Reading a minibinder interface, one candidate at a time

The target is pleckstrin homology domain-containing family S member 1-like isoform X1 from Misgurnus anguillicaudatus, possibly a single domain of it: MCSKNAAANVEEMHTGFLYKSPPAVLRKNRISWKRRLFVLVKTSDSNFELRYYRNNKKKTLIKSIDVSSITELDCPKNDPFIEWICKAFKCTPSSVLFMKAENPKNKVQREYFFIGETSLEADGWFNALLQVRKTQQKT

The starting design is a 69-residue minibinder: QTLDEEFDELELRFDALPIQMGDALVEVQNTGLSEKQKQVEKDKVRAYYGRLIAQTVARMREVLALMAQ

A model of the two together, with the target as the first chain:
Amino acid sequence: MCSKNAAANVEEMHTGFLYKSPPAVLRKNRISWKRRLFVLVKTSDSNFELRYYRNNKKKTLIKSIDVSSITELDCPKNDPFIEWICKAFKCTPSSVLFMKAENPKNKVQREYFFIGETSLEADGWFNALLQVRKTQQKT
Amino acid sequence: QTLDEEFDELELRFDALPIQMGDALVEVQNTGLSEKQKQVEKDKVRAYYGRLIAQTVARMREVLALMAQ
Repeated sequence: MCSKNAAANVEEMHTGFLYKSPPAVLRKNRISWKRRLFVLVKTSDSNFELRYYRNNKKKTLIKSIDVSSITELDCPKNDPFIEWICKAFKCTPSSVLFMKAENPKNKVQREYFFIGETSLEADGWFNALLQVRKTQQKT
Repeated sequence: QTLDEEFDELELRFDALPIQMGDALVEVQNTGLSEKQKQVEKDKVRAYYGRLIAQTVARMREVLALMAQ
């Protein structure tokens, strides 16, 4: 059996629920922010994906983001939009992550804000994403 | 299909359309057309994808309004 593709190549590095921002044009509509299950997976020795699903019961994959496409990862602090987020979600700025992905061919960008239940969850995601980006850059 | 599922599909489409437009613009640049004709063709590409993007946003706003009911 060529089982190495079925068992050894999928490893979950981090998992948890986050609220995810909609496209920027819709950002200040609270209903457009969706709570999704995020899973950071290792798909090969040098490839990682950030996947999100509708819920954890019947993991319906919505989107997969190649970690190599992430050009910016940040814990934002002084953006007026963060003030709106914190009011709308009753959270602190330390619960919010910013991530930017970029298409390598045409440089089209997509921005994400993520909101953890707590700042500890947000820190866990920040560190997990930072660590796999460092690993991917070394290989 | 639920409204939440439709919104997810619309968001994916909204994210894909600028990439598709960028790829189409590169294809025009790589033709043998004159620079003036390349600009004409690029303007057509931008108008086409601009309409598709506007339609996608309009439907996303409609879906959000239905969810709020």

The target site is rich in positive side chains, with Lys20, Lys34, Arg36, Lys63 and Arg110 on strands and Arg54 in a loop. It also offers nonpolar surface at Pro23, Val25, Leu26, Ile31, Ile62 and Val108, and a loop asparagine, Asn106. The binder meets it with two helices. All structures and binding effects here are computed predictions, not experimental findings.

Each candidate is built on the running best, initially the starting design, and compared with it. Every replacement is in the binder.

1. Binder Phe14, in the first helix, rests on target Pro23, and Val57, in the second, on target Val25. What happens to binding when the binder carries Phe14Arg and Val57Ile? Result: Predicted binding deteriorates sharply, and no reliable bound arrangement emerges. Arginine may be unwelcome on this positive site, but the two replacements cannot be separated here.

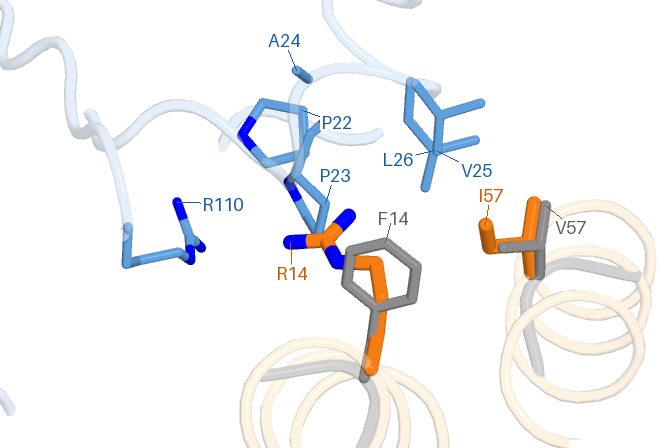
Phe14Arg and Val57Ile overlaid on the earlier design's pose near target Pro23, Val25 and Arg110, with old side chains gray, new ones orange and target residues blue. Dashes in these pictures mark polar contacts in a single prediction; the description keeps to bonds found in a majority of the models.

2. Binder Glu27, in the first helix, has no consistent contact with the target. What is the binding outcome of Glu27Asp? Result: No meaningful shift is predicted. The shorter acid also finds no partner, which probably explains the indifference, though binder Glu5 slips off target Arg54.

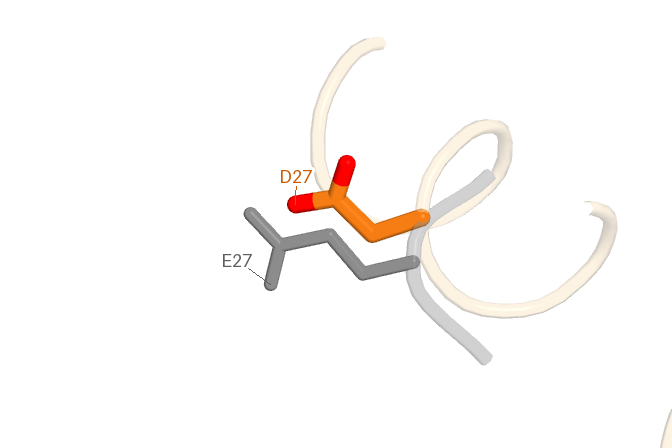
Glu27Asp, with no target residue near enough to draw.

3. Binder Met67, near the end of the second helix, lies against target Ile31. Does the Met67Arg variant lose or gain affinity? Result: Neither gain nor loss is predicted. Arg67 sits near the like-charged target Lys34, and binder Asp4 loses its salt bridge to target Arg54. Perhaps a flexible side chain at a helix end can accommodate the repulsion.

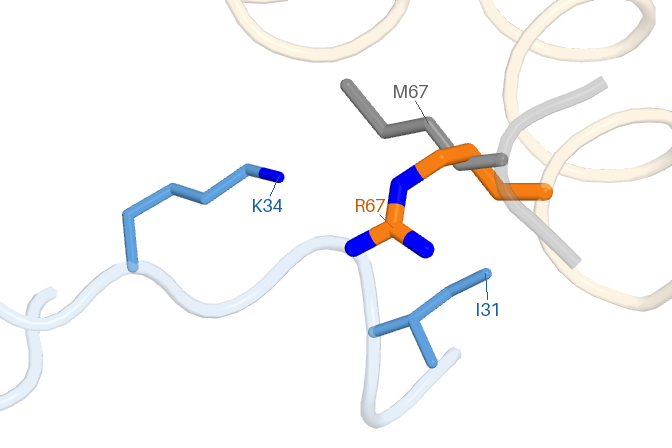
Met67Arg beside target Ile31 and Lys34.

4. What happens to binding when Met67Ala trims that same side chain, the one touching target Ile31, to a methyl group? Result: Predicted binding stays level. Ala67 makes no lasting contact, suggesting that the methionine's packing contributes little.

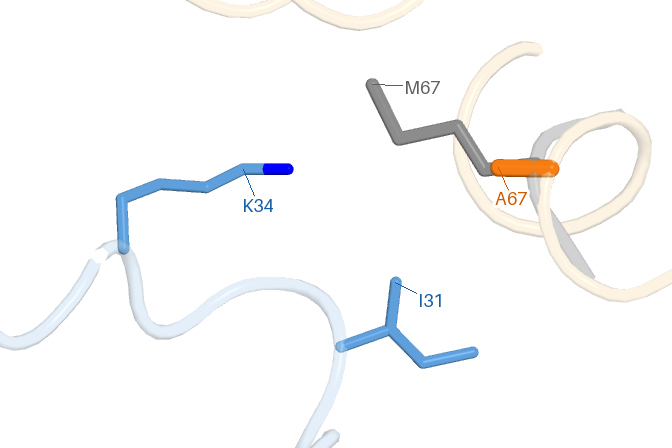
Met67Ala beside target Ile31 and Lys34.

5. Binder Phe14 still rests on target Pro23. What is the binding outcome of Phe14His? Result: A predicted improvement, making this the running best. His14 lies against the same proline, so the contacts do not explain the gain. A smaller, more polar ring may suit the charged surroundings.

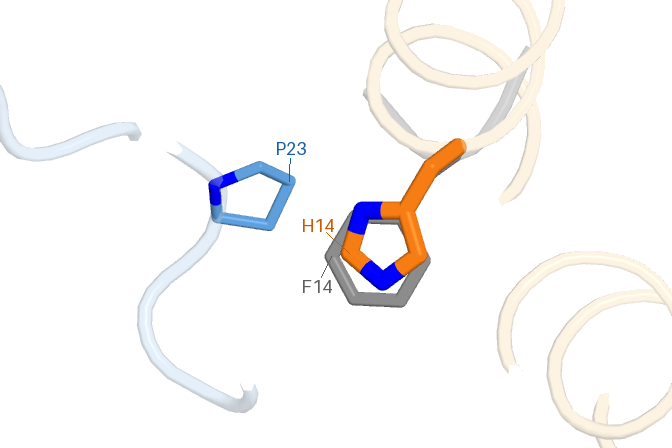
Phe14His against target Pro23.

6. Binder His14 now covers target Pro23. Does the His14Arg variant lose or gain affinity relative to the running best? Result: It loses much of its predicted affinity, with no trustworthy placement on the target. Arginine alone is enough to do this, so it could account for the first candidate's loss too. Repulsion from target Arg110 and loss of the ring against proline are plausible causes.

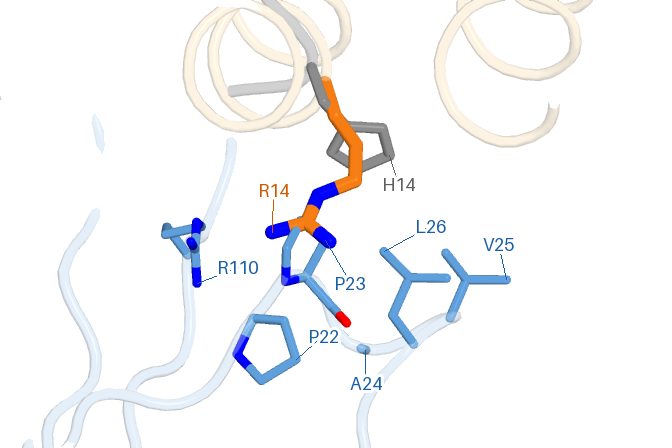
His14Arg overlaid on the earlier design's pose near target Pro23, Leu26 and Arg110.

7. Binder Glu27 still lacks a regular target partner. What happens to binding when Glu27Asp joins His14? Result: Binding is again predicted to stay level. Asp27 stays unengaged, and binder Asp4 loses its bridges to target Arg36 and Arg54 without evident cost.

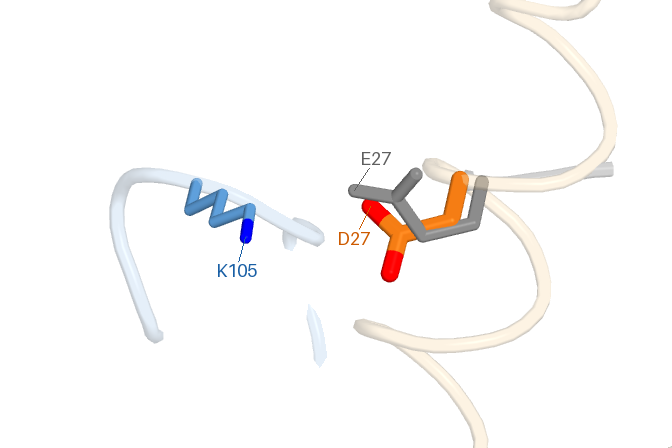
Glu27Asp with target Lys105.

8. The running best retains Met67 against target Ile31. What is the binding outcome of Met67Glu? Result: A predicted improvement, and Glu67 is carried forward. It forms a salt bridge with target Lys34. Elsewhere, binder Asp8 gains contact with target Ile62, and binder Val26 leaves target Asn106. Since alanine and arginine change little here, the gain probably comes from the added charge pair.

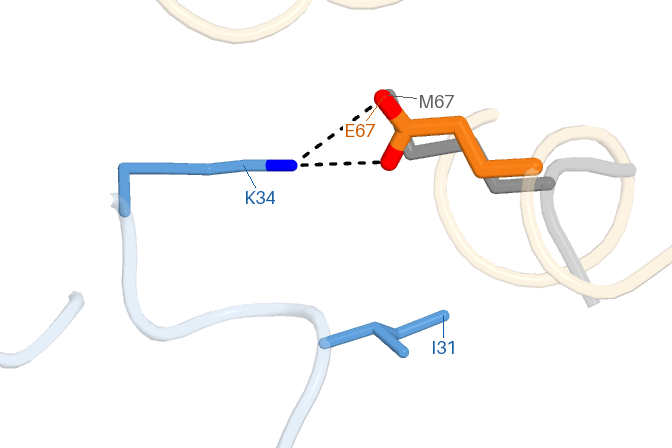
Met67Glu beside target Ile31 and Lys34.

9. Binder Asp8, in the first helix, forms salt bridges with target Arg36 and Arg54 and touches target Ile62. Does the Asp8Ile variant lose or gain affinity? Result: Neither, according to the prediction. Ile8 nestles against all three residues, while binder Glu5 gains a bridge to target Arg54 and binder Asp4 loses one to target Lys34. Nonpolar packing and the new bridge may offset the lost charge pairs.

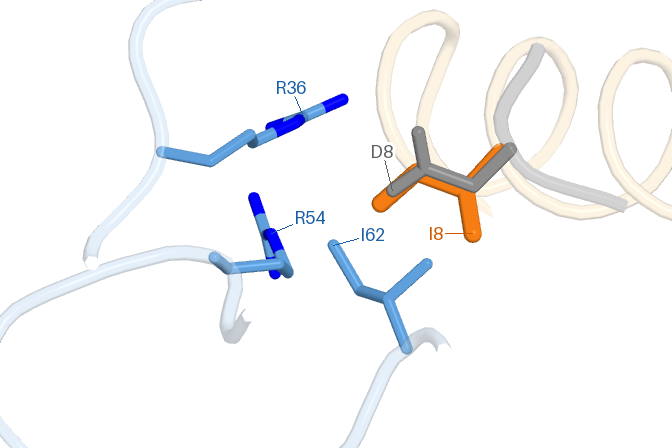
Asp8Ile among target Arg36, Arg54 and Ile62.

10. What happens to binding when Asp8Arg reverses the charge paired with target Arg36 and Arg54? Result: Predicted binding deteriorates greatly. Arg8 abandons both arginines and lies against target Thr60 and Ile62. Binder Asp4 and Glu11 also lose bridges, to target Lys34 and Arg110 respectively. Because neutral isoleucine is tolerated, repulsion is a likelier cause than the missing acid.

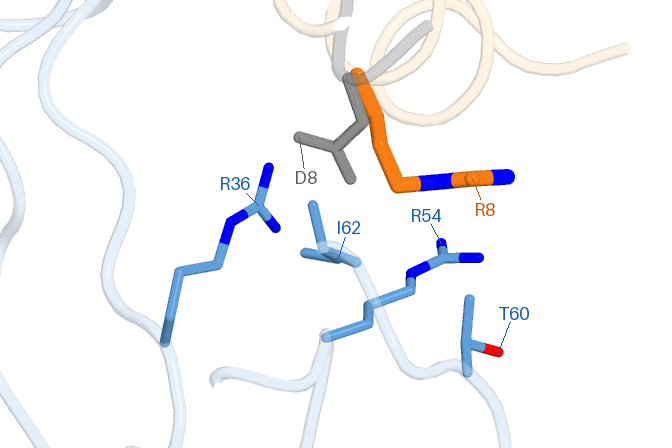
Asp8Arg among target Arg36, Arg54, Thr60 and Ile62.

11. In the binder's first helix, Phe7 sits against target Leu26, Ser32 and Lys34, while Glu11 bridges target Lys20 and Arg110 and touches target Pro23. What is the binding outcome of Phe7Leu with Glu11Asp? Result: A large predicted reduction. Leu7 keeps only target Lys34, Asp11 keeps only target Lys20, and binder Leu64 comes off target Leu26. Both smaller side chains seem to fall short of their partners, though their shares of the loss are unknown.

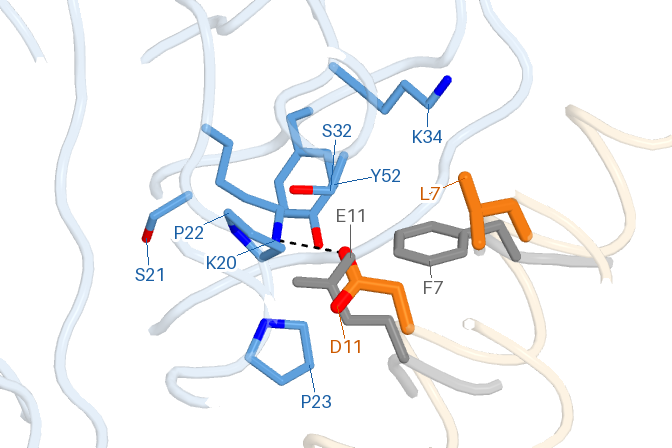
Phe7Leu and Glu11Asp near target Lys20, Pro23, Ser32 and Lys34.

12. Binder Ile19, in the first helix, contacts target Asn103 and Val108, and makes a backbone hydrogen bond to target Asn106. Does the Ile19Val variant lose or gain affinity? Result: Predicted affinity neither rises nor falls. Val19 loses target Asn103 but keeps the other interactions, so the extra carbon appears dispensable.

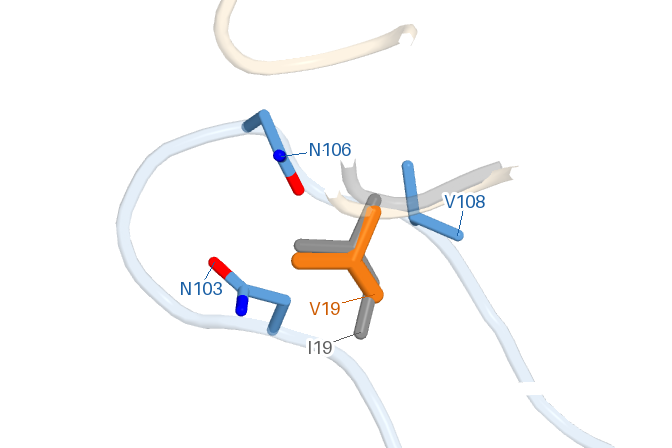
Ile19Val near target Asn103, Asn106 and Val108.

13. Binder Phe7 spans target Leu26, Ser32 and Lys34. What happens to binding when the binder carries Phe7Gln? Result: Predicted binding deteriorates. Gln7 only grazes target Lys34, and binder Glu11 loses its bridge to target Arg110. As with leucine, contacts shrink, suggesting that the broad ring is what fills this spot.

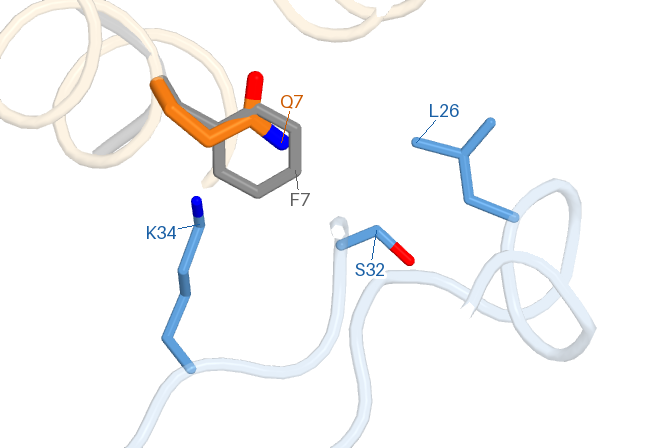
Phe7Gln near target Leu26, Ser32 and Lys34.

14. Binder Glu5, early in the first helix, leans on target Arg54, and His14 on target Pro23. What is the binding outcome of Glu5Trp with His14Val? Result: A predicted reduction. Both new residues keep the old partners, so the contacts offer no explanation. Removing the acid, the histidine ring or both could be responsible.

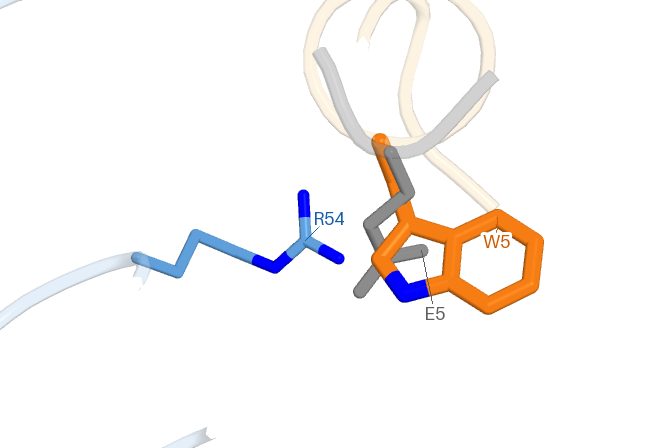
Glu5Trp beside target Arg54.

15. Binder Asp4, in the first helix, bridges target Lys34, Arg36 and Arg54, and His14 touches target Pro23. Does the variant with Asp4Trp and His14Trp lose or gain affinity? Result: It loses predicted affinity. Trp4 touches only target Lys34, while Trp14 reaches target Pro23 and Arg110. Binder Glu11 gains a bridge to target Arg36, and binder Asp8 leaves target Ile62. Added bulk may not repay the lost salt bridges, but neither replacement is tested alone.

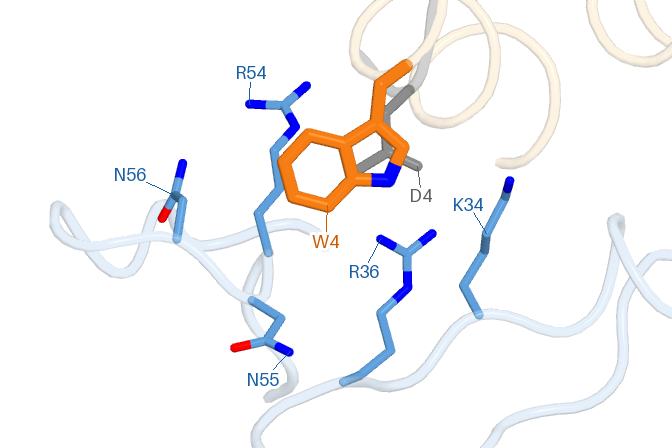
Asp4Trp near target Lys34, Arg36 and Arg54.

16. In the binder's first helix, Pro18 just brushes target Val108, and Gly22 hardly meets target Asn106. What happens to binding when the binder carries Pro18Val and Gly22Val? Result: Predicted binding improves, and both are carried forward. Val18 remains marginal, but Val22 settles against target Asn106 and Val108. Binder Asp4 and Glu5 engage target Arg54 further, while binder Leu64 leaves target Leu26. Filling the space beside glycine may help, as may removing a proline from the helix, so the credit stays with the pair.

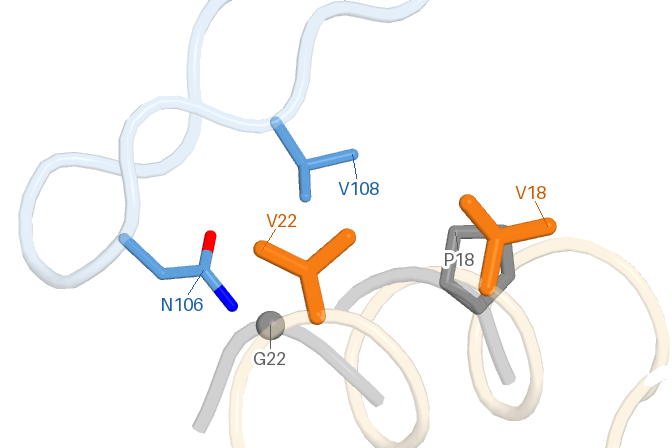
Pro18Val and Gly22Val near target Asn106 and Val108.

17. Binder Glu5 touches and bridges target Arg54. Binder Asp15, in the same helix, bridges target Lys63 and Arg110 and also lies against the latter. What is the binding outcome of Glu5Asp with Asp15Glu? Result: A predicted reduction. Asp5 keeps its interactions, but Glu15 retains only target Lys63, and binder His14 comes off target Pro23. The charges are unchanged, so side-chain length probably matters, perhaps at position 15, though this is not isolated.

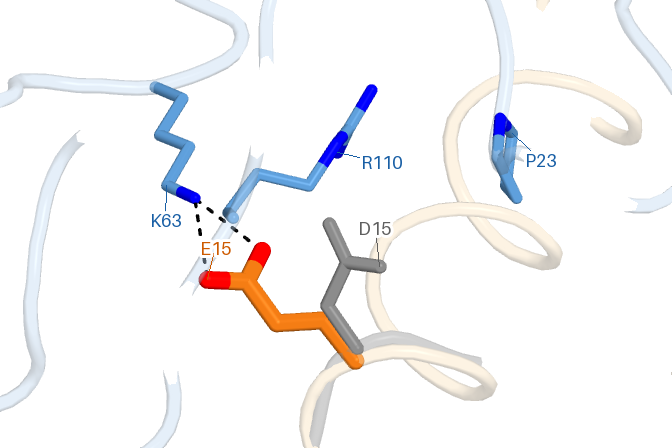
Asp15Glu near target Pro23, Lys63 and Arg110.

The overall best is candidate 16, carrying Phe14His, Pro18Val, Gly22Val and Met67Glu. It has a confidently modelled interface and is predicted to bind far better than the starting design: QTLDEEFDELELRHDALVIQMVDALVEVQNTGLSEKQKQVEKDKVRAYYGRLIAQTVARMREVLALEAQ

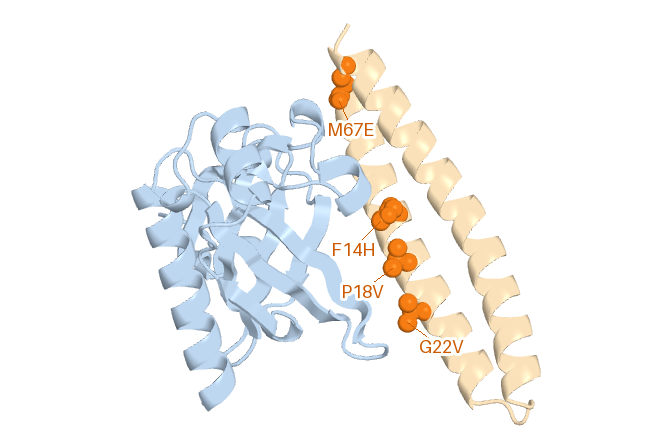
The final complex, with the target pale blue, the binder pale orange and side chains that differ from the start as orange spheres.

For this target, the predictions favor an acidic binder face with well-placed packing residues. Binder Asp4, Glu5, Asp8, Glu11, Asp15 and Glu67 meet the target's lysines and arginines, although position 8 also accepts isoleucine. The favored packing has phenylalanine at binder position 7, histidine at 14 against target Pro23, isoleucine or valine at 19, and valines together at 18 and 22, near target Val108. Binder Val57, Met60, Arg61 and Leu64 cover the patch around target Val25, Leu26 and Ile31, though their individual importance is untested.

The predictions most clearly disfavor arginine at binder positions 8 and 14, and also disfavor glutamine at 7. On the weaker evidence of paired replacements, they argue against leucine at 7, tryptophan at 4 or 5, valine or tryptophan at 14, and changing the length of the acids at 11 and 15.